# Mutating a nanobody against a Bacillales general stress protein

The target was a general stress protein from Bacillales, or possibly one domain of it. Its binding site combined helices, loops and a little strand, with hydrophobic side chains set among acidic ones.

Target sequence: MQQVTTEQEIEQAFVQHEKVFVFKNSTTCPISEAAFEELKAFDEANDTGIPVYYLHVQDSRSLSNWVADEWSIKHESPQALLLKEFDVVWSKSHYDIKKDSLLDAARA

Starting nanobody: EVQLVESGGGLVQPGRSLTLSCAASGFTLKINLMGWYRQAPGKQRELVAAIYKDMTRYADSVKGRFTISRDNAKNSIYLQMNSLRPEDTALYYCAARLAGSTDYYWGQGTQVTVSS

Here is the predicted structure of the unmutated complex.
Amino acid sequence: MQQVTTEQEIEQAFVQHEKVFVFKNSTTCPISEAAFEELKAFDEANDTGIPVYYLHVQDSRSLSNWVADEWSIKHESPQALLLKEFDVVWSKSHYDIKKDSLLDAARA
Amino acid sequence: EVQLVESGGGLVQPGRSLTLSCAASGFTLKINLMGWYRQAPGKQRELVAAIYKDMTRYADSVKGRFTISRDNAKNSIYLQMNSLRPEDTALYYCAARLAGSTDYYWGQGTQVTVSS
């Protein structure tokens, strides 16, 4: 999985790939730390080839806001989003972010 | 009010070319995503080609044969379809999605039939 810091990195990803995961991480939140560990476990088990990107909300505030505005998705952190083609088709936040829920979304 | 009107469909022989046009009204040059989708009988609608800002994406089945383009002065997008095959037969739709929305605007479709 790969850190992103710009809109263009996310835009290039969803133009080039049919499906993309984007994760909003809070670097100061235990709930987000637990969700980030679930994301790592998913990425290690991920046999779908779907790329996984993450941003740090504290370091990339304007990028985090752009994600919320571009797809009209209420900002939350931690938050996991699945982009399919050009749309968000799945999202989970906080304790709902689990390896199994990520695998289920990837395989749907 | 946003409206998309397709034209240029028809009946053509295999190996020939067609150009589809989509004229857009009711919105400005700030529509980031426009594209062509198609639906054959008994199949799901599928992406054919899209323009997102200045980046293009093609379905694998049409790469090298189809070219999407945009003319901002005319508020139009085009699909140049070369080397047409029978499996390209479908109803072709123009679509647009506004930034900050999950809603697509769709045209009524234009039929392309590739047959001997």

Residues are numbered sequentially along each chain, without an antibody numbering scheme. All structures were predicted and all effects computed from their interfaces; nothing was measured.

At the start, the nanobody's CDR2 loop lay against the target's Glu11, Phe14 and Val15, while CDR3 reached Ser72 and Asp87. All three CDRs touched the target's Phe86. Each mutant was made from the running best, initially this design, and compared with it.

## 1. Positions 99 and 102

With alanine 99 changed to glycine and threonine 102 to phenylalanine, the nanobody was predicted to bind more weakly. Ala99 had no steady contact, and Thr102 only grazed the target's Trp71. Afterward, Gly99 brushed the target's Ser72 and Phe102 rested against it. Contacts appeared elsewhere, but CDR2 lost some packing against the target's Gln12 and Val15, which may have outweighed them. Neither mutation was kept.

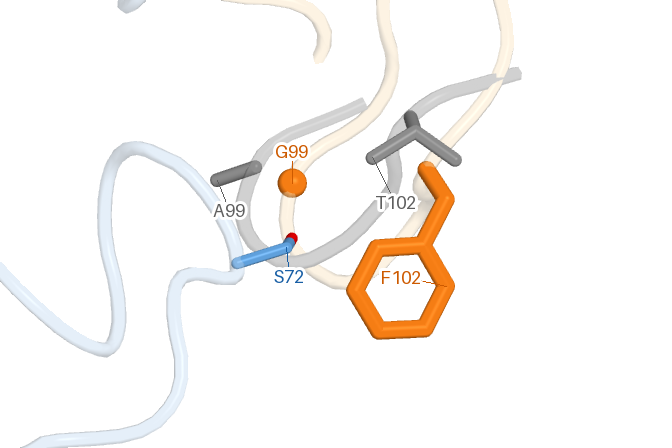
Alanine 99 to glycine and threonine 102 to phenylalanine near target Ser72, with the old binder laid onto the new pose (old side chains gray, new orange, target blue). The close-ups each come from a single predicted structure, whose polar contacts are dashed; the description keeps to bonds found in a majority of the models.

## 2. Positions 97 and 104

Mutating arginine 97 to asparagine and tyrosine 104 to phenylalanine had a strongly negative predicted effect. Arg97 had formed a salt bridge with the target's Asp87 and a hydrogen bond to the backbone of neighboring Phe86, while Tyr104 had hydrogen-bonded to Asp87. The mutant could not be placed reliably, plausibly because Asp87 lost both its charged partner and its hydroxyl partner.

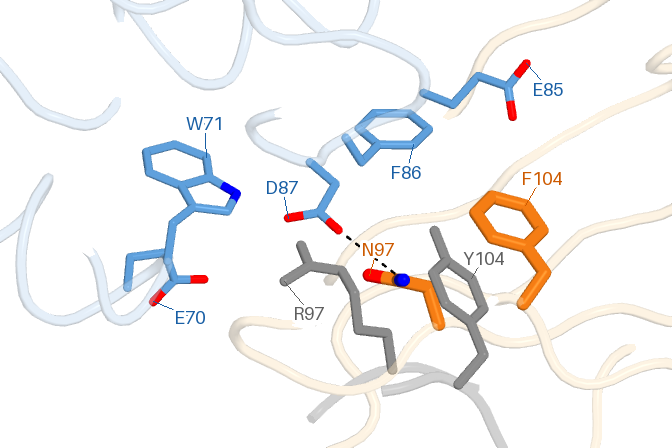
Arginine 97 to asparagine and tyrosine 104 to phenylalanine, with target Glu85, Phe86 and Asp87.

## 3. Position 57

The mutant with arginine 57 changed to tyrosine was predicted to bind more tightly and became the running best. Arg57 had lain against the target's Val15 and Glu18 and hydrogen-bonded to its His17 backbone. Tyr57 gave up that bond but spanned the target's Val15 and Phe86, while the nanobody's framework Leu47 gained contact with target Glu85 and Phe86. An aromatic ring probably suited this hydrophobic patch better than a flexible, charged chain.

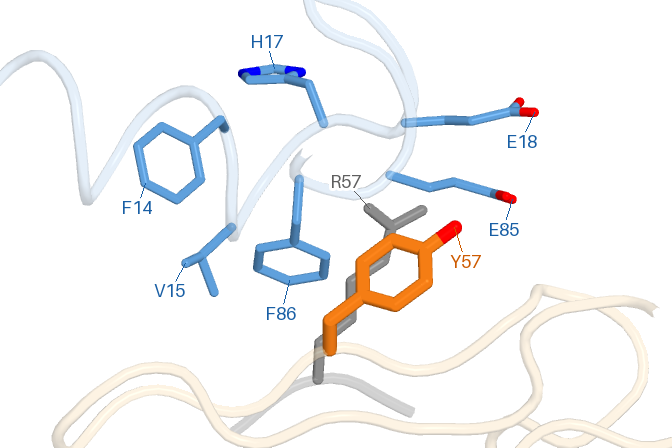
Arginine 57 to tyrosine, with target Val15, His17, Glu18 and Phe86.

## 4. Position 52

For tyrosine 52 to arginine, the predicted effect was large and negative. Tyr52 had hydrogen-bonded to the target's Glu11 and Glu70 while nestling against its Phe14, Val15 and Phe86. No dependable pose emerged with arginine. Although a positive charge can pair with glutamates, it apparently could not replace a rigid ring tipped with a hydroxyl.

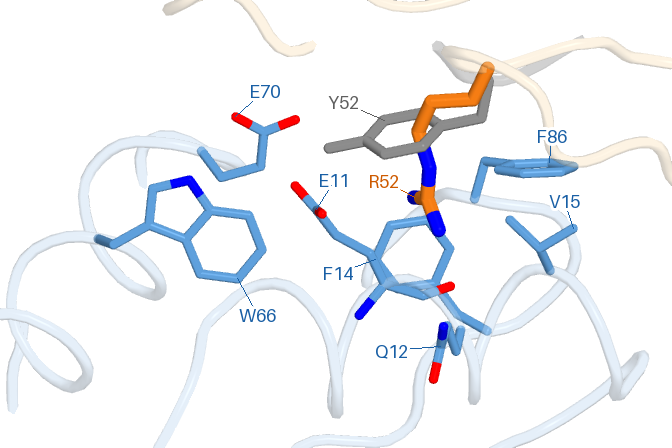
Tyrosine 52 to arginine, laid onto the earlier pose, with target Glu11, Phe14, Glu70 and Phe86.

## 5. Positions 50 and 52

Combining alanine 50 to glycine with tyrosine 52 to arginine gave a mutant predicted to bind far more weakly. Ala50 had touched the target's Phe86 alongside Tyr52, and the new complex was too uncertain to interpret. Since Arg52 alone had caused a large drop, this said little about glycine.

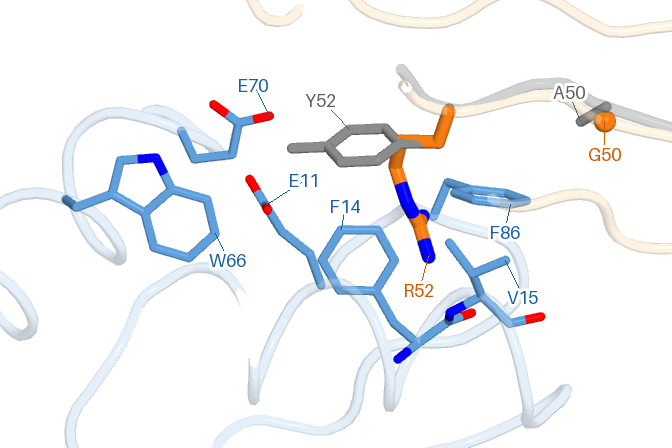
Alanine 50 to glycine and tyrosine 52 to arginine, laid onto the earlier pose, with target Glu11, Glu70 and Phe86.

## 6. Position 55

Changing methionine 55 to leucine left predicted binding about the same. Met55 had contacted the target's Glu11, Gln12 and Val15. Leucine kept Glu11 and Val15, and the nanobody's Tyr52 rearranged some contacts. Either hydrophobic side chain seemed adequate here, and the running best retained methionine.

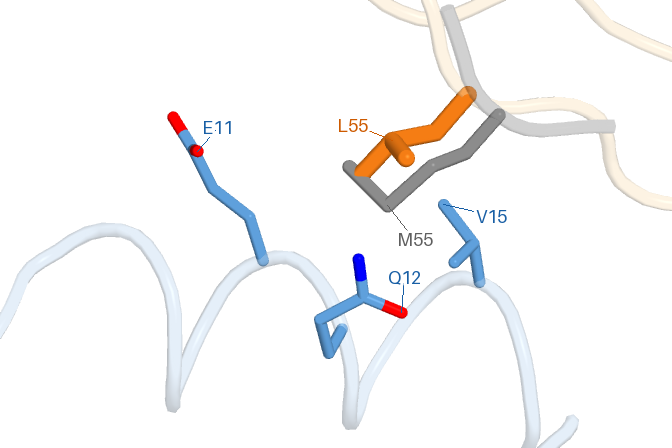
Methionine 55 to leucine, with target Glu11, Gln12 and Val15.

## 7. Position 33

Leucine 33 to isoleucine had a strongly negative predicted effect. Both side chains sat against the target's Phe86, and the only lost contact was between the nanobody's Thr102 and the target's Trp71. That hardly explained so large a drop, though isoleucine branches closer to the backbone and may have fitted less comfortably.

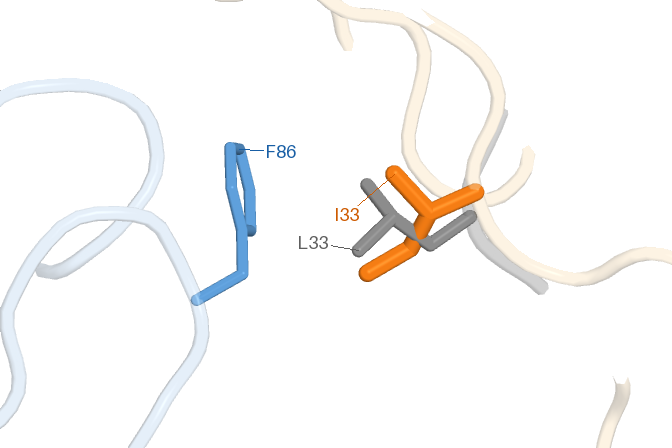
Leucine 33 to isoleucine, with target Phe86.

## 8. Positions 29 and 56

Together, leucine 29 to serine and threonine 56 to proline had a positive predicted effect, and both joined Tyr57 in the running best. Before and after, position 29 had no steady contact and position 56 only skimmed the target's Val15.

The differences lay nearby. The nanobody's Asn32 gained a hydrogen bond to target Glu70, and its Tyr57 gained one to target Glu85 plus packing against Glu18, although Tyr52 and Met55 lost some packing. Proline restricts the backbone and may have settled CDR2, but neither mutation was tested alone.

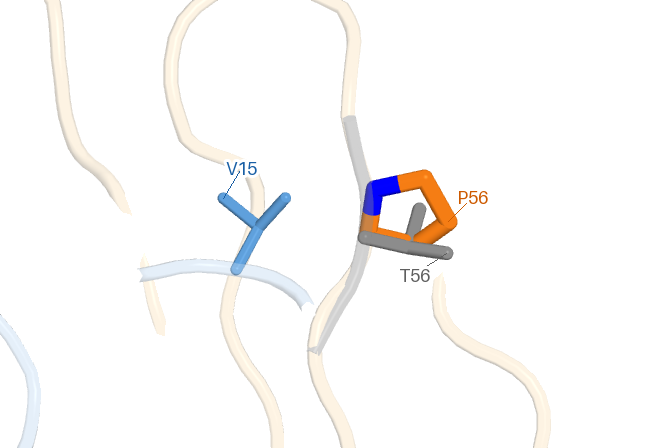
Threonine 56 to proline, with target Val15.

## 9. Positions 52 and 101

A mutant carrying tyrosine 52 to isoleucine and serine 101 to tyrosine was predicted to bind much more weakly. Ser101 had only lightly touched the target's Glu70 and Ser72, whereas Tyr52 had bonded to its Glu11 and Glu70. No trustworthy pose remained. Isoleucine's side chain cannot hydrogen-bond, a likely cause, though added bulk at 101 could have contributed.

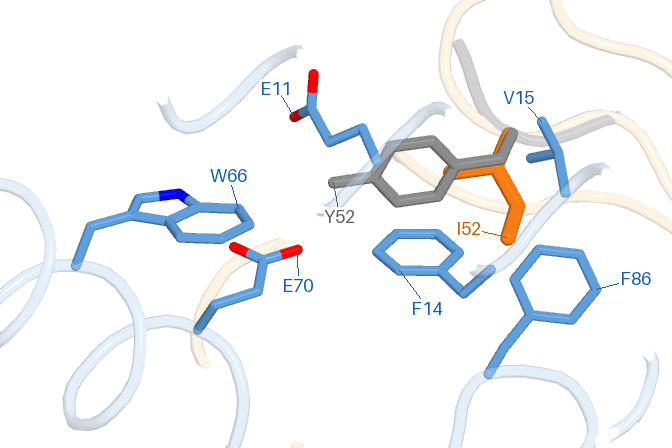
Tyrosine 52 to isoleucine, laid onto the earlier pose, with target Glu11, Phe14 and Glu70.

## 10. Positions 52 and 101

With tyrosine 52 changed to asparagine and serine 101 to phenylalanine, the predicted effect was again strongly negative, and the placement was uncertain. Asparagine can hydrogen-bond, but was probably too short to bridge the target's glutamates or cover its Phe14 and Phe86. The share due to Phe101 could not be separated.

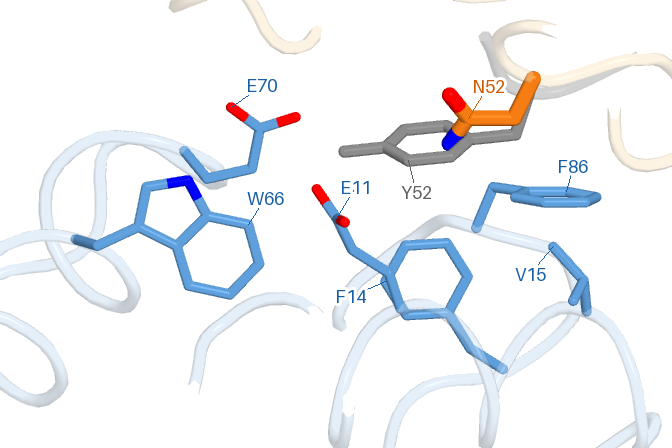
Tyrosine 52 to asparagine, laid onto the earlier pose, with target Glu11, Phe14, Glu70 and Phe86.

## 11. Position 50

After mutation of alanine 50 to tyrosine, the nanobody was predicted to bind far more weakly. Alanine had touched only the target's Phe86. Tyrosine also reached its Val15 and Glu85 and hydrogen-bonded to its Phe14 backbone. However, the nanobody's Tyr52 lost its bond to target Glu70, and its Leu47 and Met55 lost packing. The larger ring seemed to win contacts by displacing well-placed neighbors.

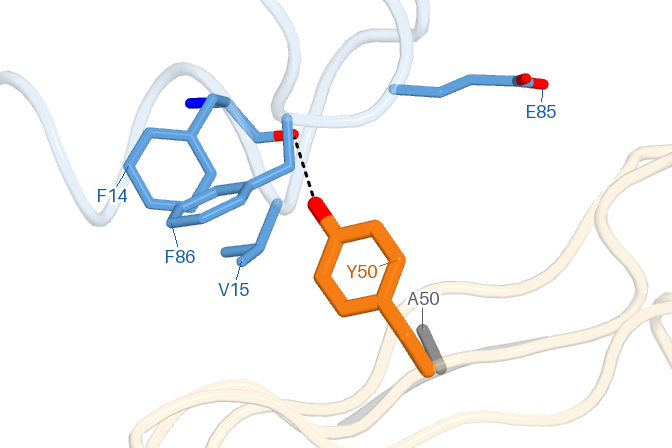
Alanine 50 to tyrosine, with target Phe14, Val15, Glu85 and Phe86.

## 12. Positions 101 and 104

The predicted effect of serine 101 to leucine with tyrosine 104 to methionine was negative. Leu101, like serine, made only glancing contact. Tyr104 had leaned on the target's Asp87 and hydrogen-bonded to it, whereas Met104 found no steady partner, making that loss the likelier explanation.

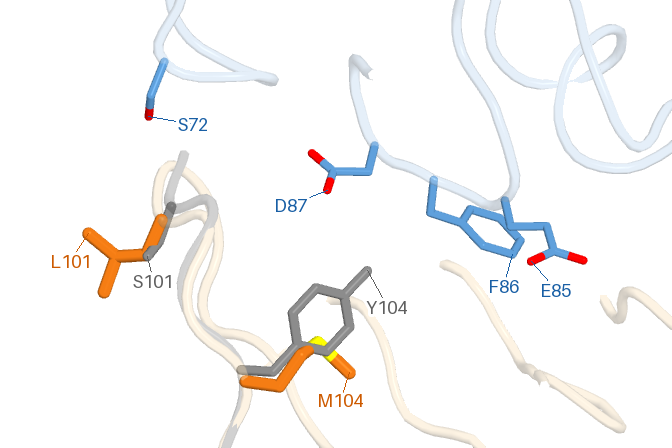
Serine 101 to leucine and tyrosine 104 to methionine, with target Ser72 and Asp87.

## 13. Positions 57 and 102

Tyrosine 57 to valine, paired with threonine 102 to aspartate, yielded a mutant predicted to bind much more weakly. Tyr57 had covered the target's Val15, Glu18, Glu85 and Phe86, and Thr102 had rested on its Trp71. The mutant had no reliable pose. Valine probably lacked the reach, and aspartate may have been repelled by the acidic surface.

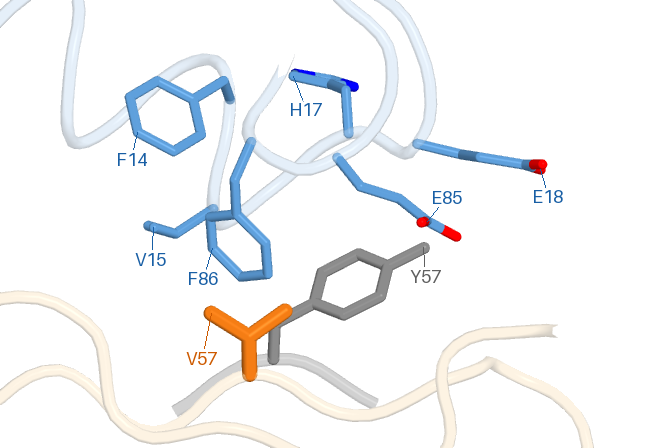
Tyrosine 57 to valine, with target Val15, Glu18, Glu85 and Phe86.

## 14. Positions 32 and 52

Changing asparagine 32 to aspartate and tyrosine 52 to lysine had a large negative predicted effect. Both original residues had hydrogen-bonded to the target's Glu70, and the new complex could not be modelled with confidence. Aspartate may have repelled that glutamate, while lysine, like the other replacements at 52, lacked an aromatic ring.

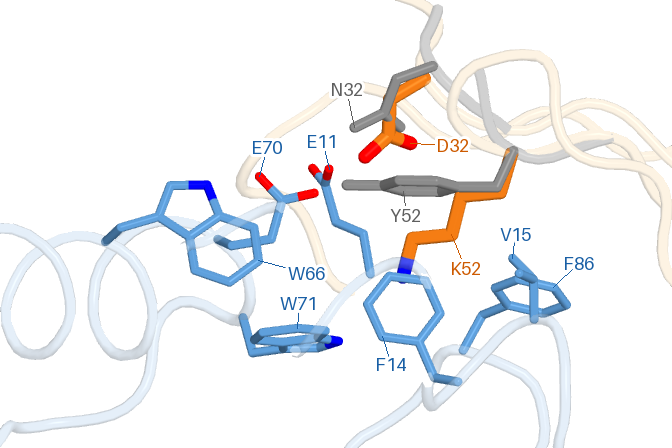
Asparagine 32 to aspartate and tyrosine 52 to lysine, laid onto the earlier pose, with target Glu11 and Glu70.

## 15. Positions 57 and 102

The mutant combining tyrosine 57 to alanine and threonine 102 to tyrosine was predicted to bind far more weakly. Ala57 still touched the target's Val15 and Phe86 but no longer reached Glu18 or Glu85, and the nanobody's Leu47 lost contact with Phe86. Tyr102 traded packing on the target's Trp71 for a hydrogen bond to its backbone and contact with Ile73. Those gains apparently could not make up for the missing ring at 57.

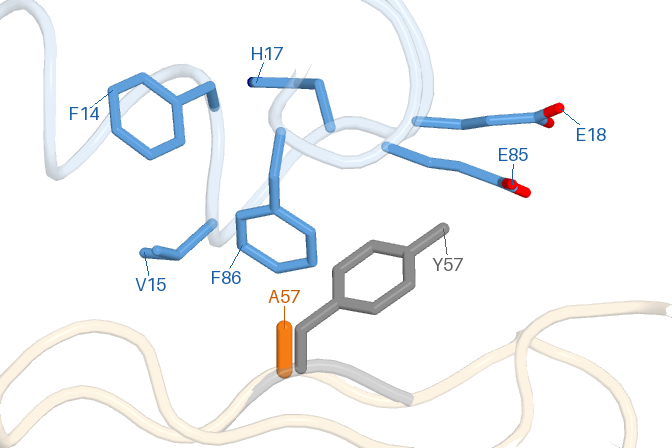
Tyrosine 57 to alanine, with target Val15, Glu18, Glu85 and Phe86.

## 16. Positions 29 and 56

For serine 29 to glycine with proline 56 to threonine, the predicted effect was negative. Neither position changed its direct contacts, but the nanobody's Tyr57 lost its hydrogen bond to target Glu85. That bond had arrived with proline and now left with it, consistent with a role in shaping the loop, although position 29 changed both times.

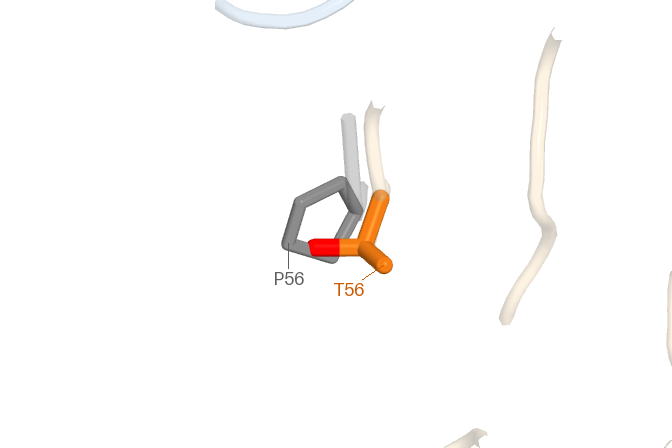
Proline 56 to threonine, with no target residue close enough to draw.

## 17. Positions 50 and 53

With alanine 50 mutated to tryptophan and lysine 53 to asparagine, the nanobody was predicted to bind much more weakly. Ala50 had sat against the target's Phe86, and Lys53 had formed a salt bridge with its Glu11. No convincing pose was found. Crowding at 50, as suspected for tyrosine, and the lost charge were both plausible causes.

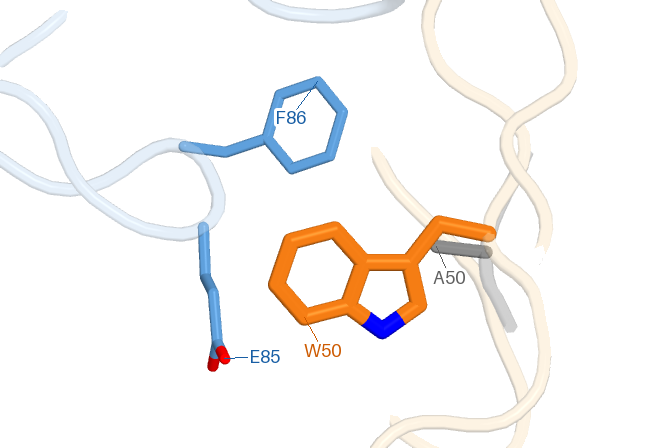
Alanine 50 to tryptophan, with target Glu85 and Phe86.

## 18. Position 30

The predicted effect of lysine 30 to glycine was roughly neutral. Neither residue made steady contact with the target, which probably explained the tolerance, although the nanobody's Met55 lost its packing against target Glu11. The running best kept lysine.

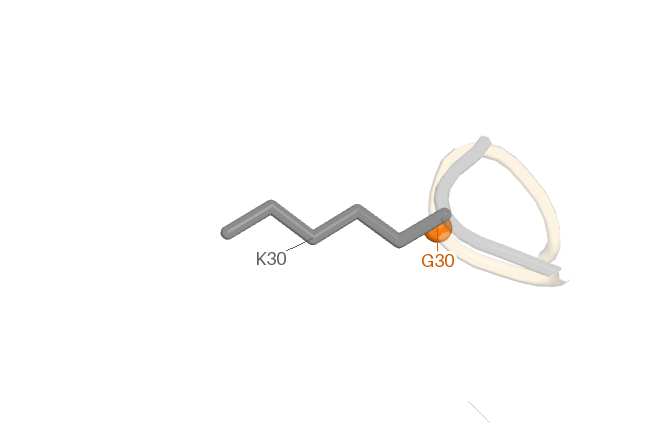
Lysine 30 to glycine, with no target residue close enough to draw.

## 19. Position 52

Tyrosine 52 to arginine, now made alongside the retained Ser29 and Pro56, again had a strongly negative predicted effect. Without tyrosine to link the target's Glu11 and Glu70 and cover its phenylalanines, the pose was once more uncertain. The contacts gained elsewhere apparently had not made this residue dispensable.

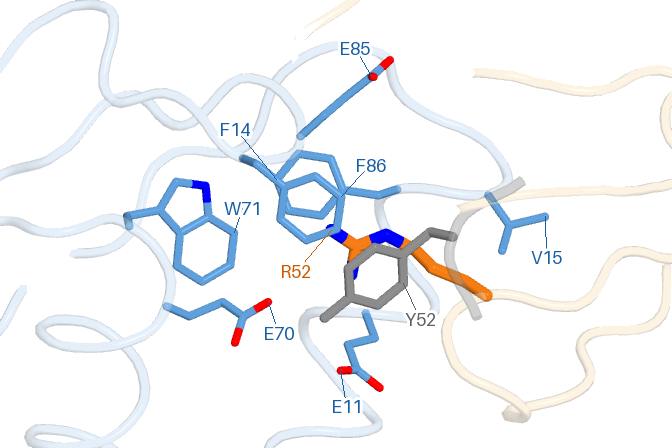
Tyrosine 52 to arginine, with target Glu11, Phe14, Glu70 and Phe86.

## The final design

The overall best was mutant 8, carrying leucine 29 to serine, threonine 56 to proline and arginine 57 to tyrosine. It was predicted to bind far more tightly than the starting nanobody, with a confidently modelled interface.

Final nanobody: EVQLVESGGGLVQPGRSLTLSCAASGFTSKINLMGWYRQAPGKQRELVAAIYKDMPYYADSVKGRFTISRDNAKNSIYLQMNSLRPEDTALYYCAARLAGSTDYYWGQGTQVTVSS

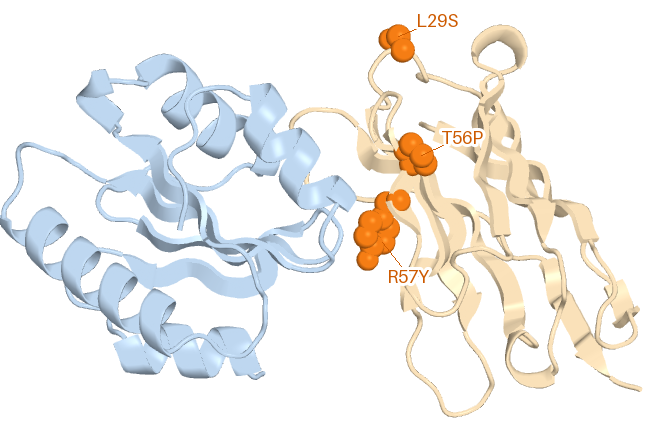
The final complex, with the target pale blue, the nanobody pale orange and side chains that differ from the start as orange spheres.

## What this target wants from a binder

The predictions favored covering the target's Phe14, Val15 and Phe86 while offering hydrogen bonds to the surrounding acids. Tyrosines at nanobody positions 52 and 57 did both jobs. Beside the target's Phe86, the preferred fit was a small alanine at 50 and leucine rather than isoleucine at 33. Ser29 and Pro56 helped as a pair, probably indirectly.

Around that core, the favored design paired its Lys53 with target Glu11, its Asn32 with target Glu70, and its Arg97 and Tyr104 with target Asp87. These nanobody residues were changed only in double mutants, so their individual importance remained uncertain. Leucine at 55 and glycine at 30 were tolerated.

The predictions argued against bulky residues at 50, small ones at 57 and every replacement tried at 52. Despite the site's acidity, they preferred tyrosine to arginine at both 52 and 57, and they did not reward new contacts that came at the expense of those tyrosines' hydrogen bonds.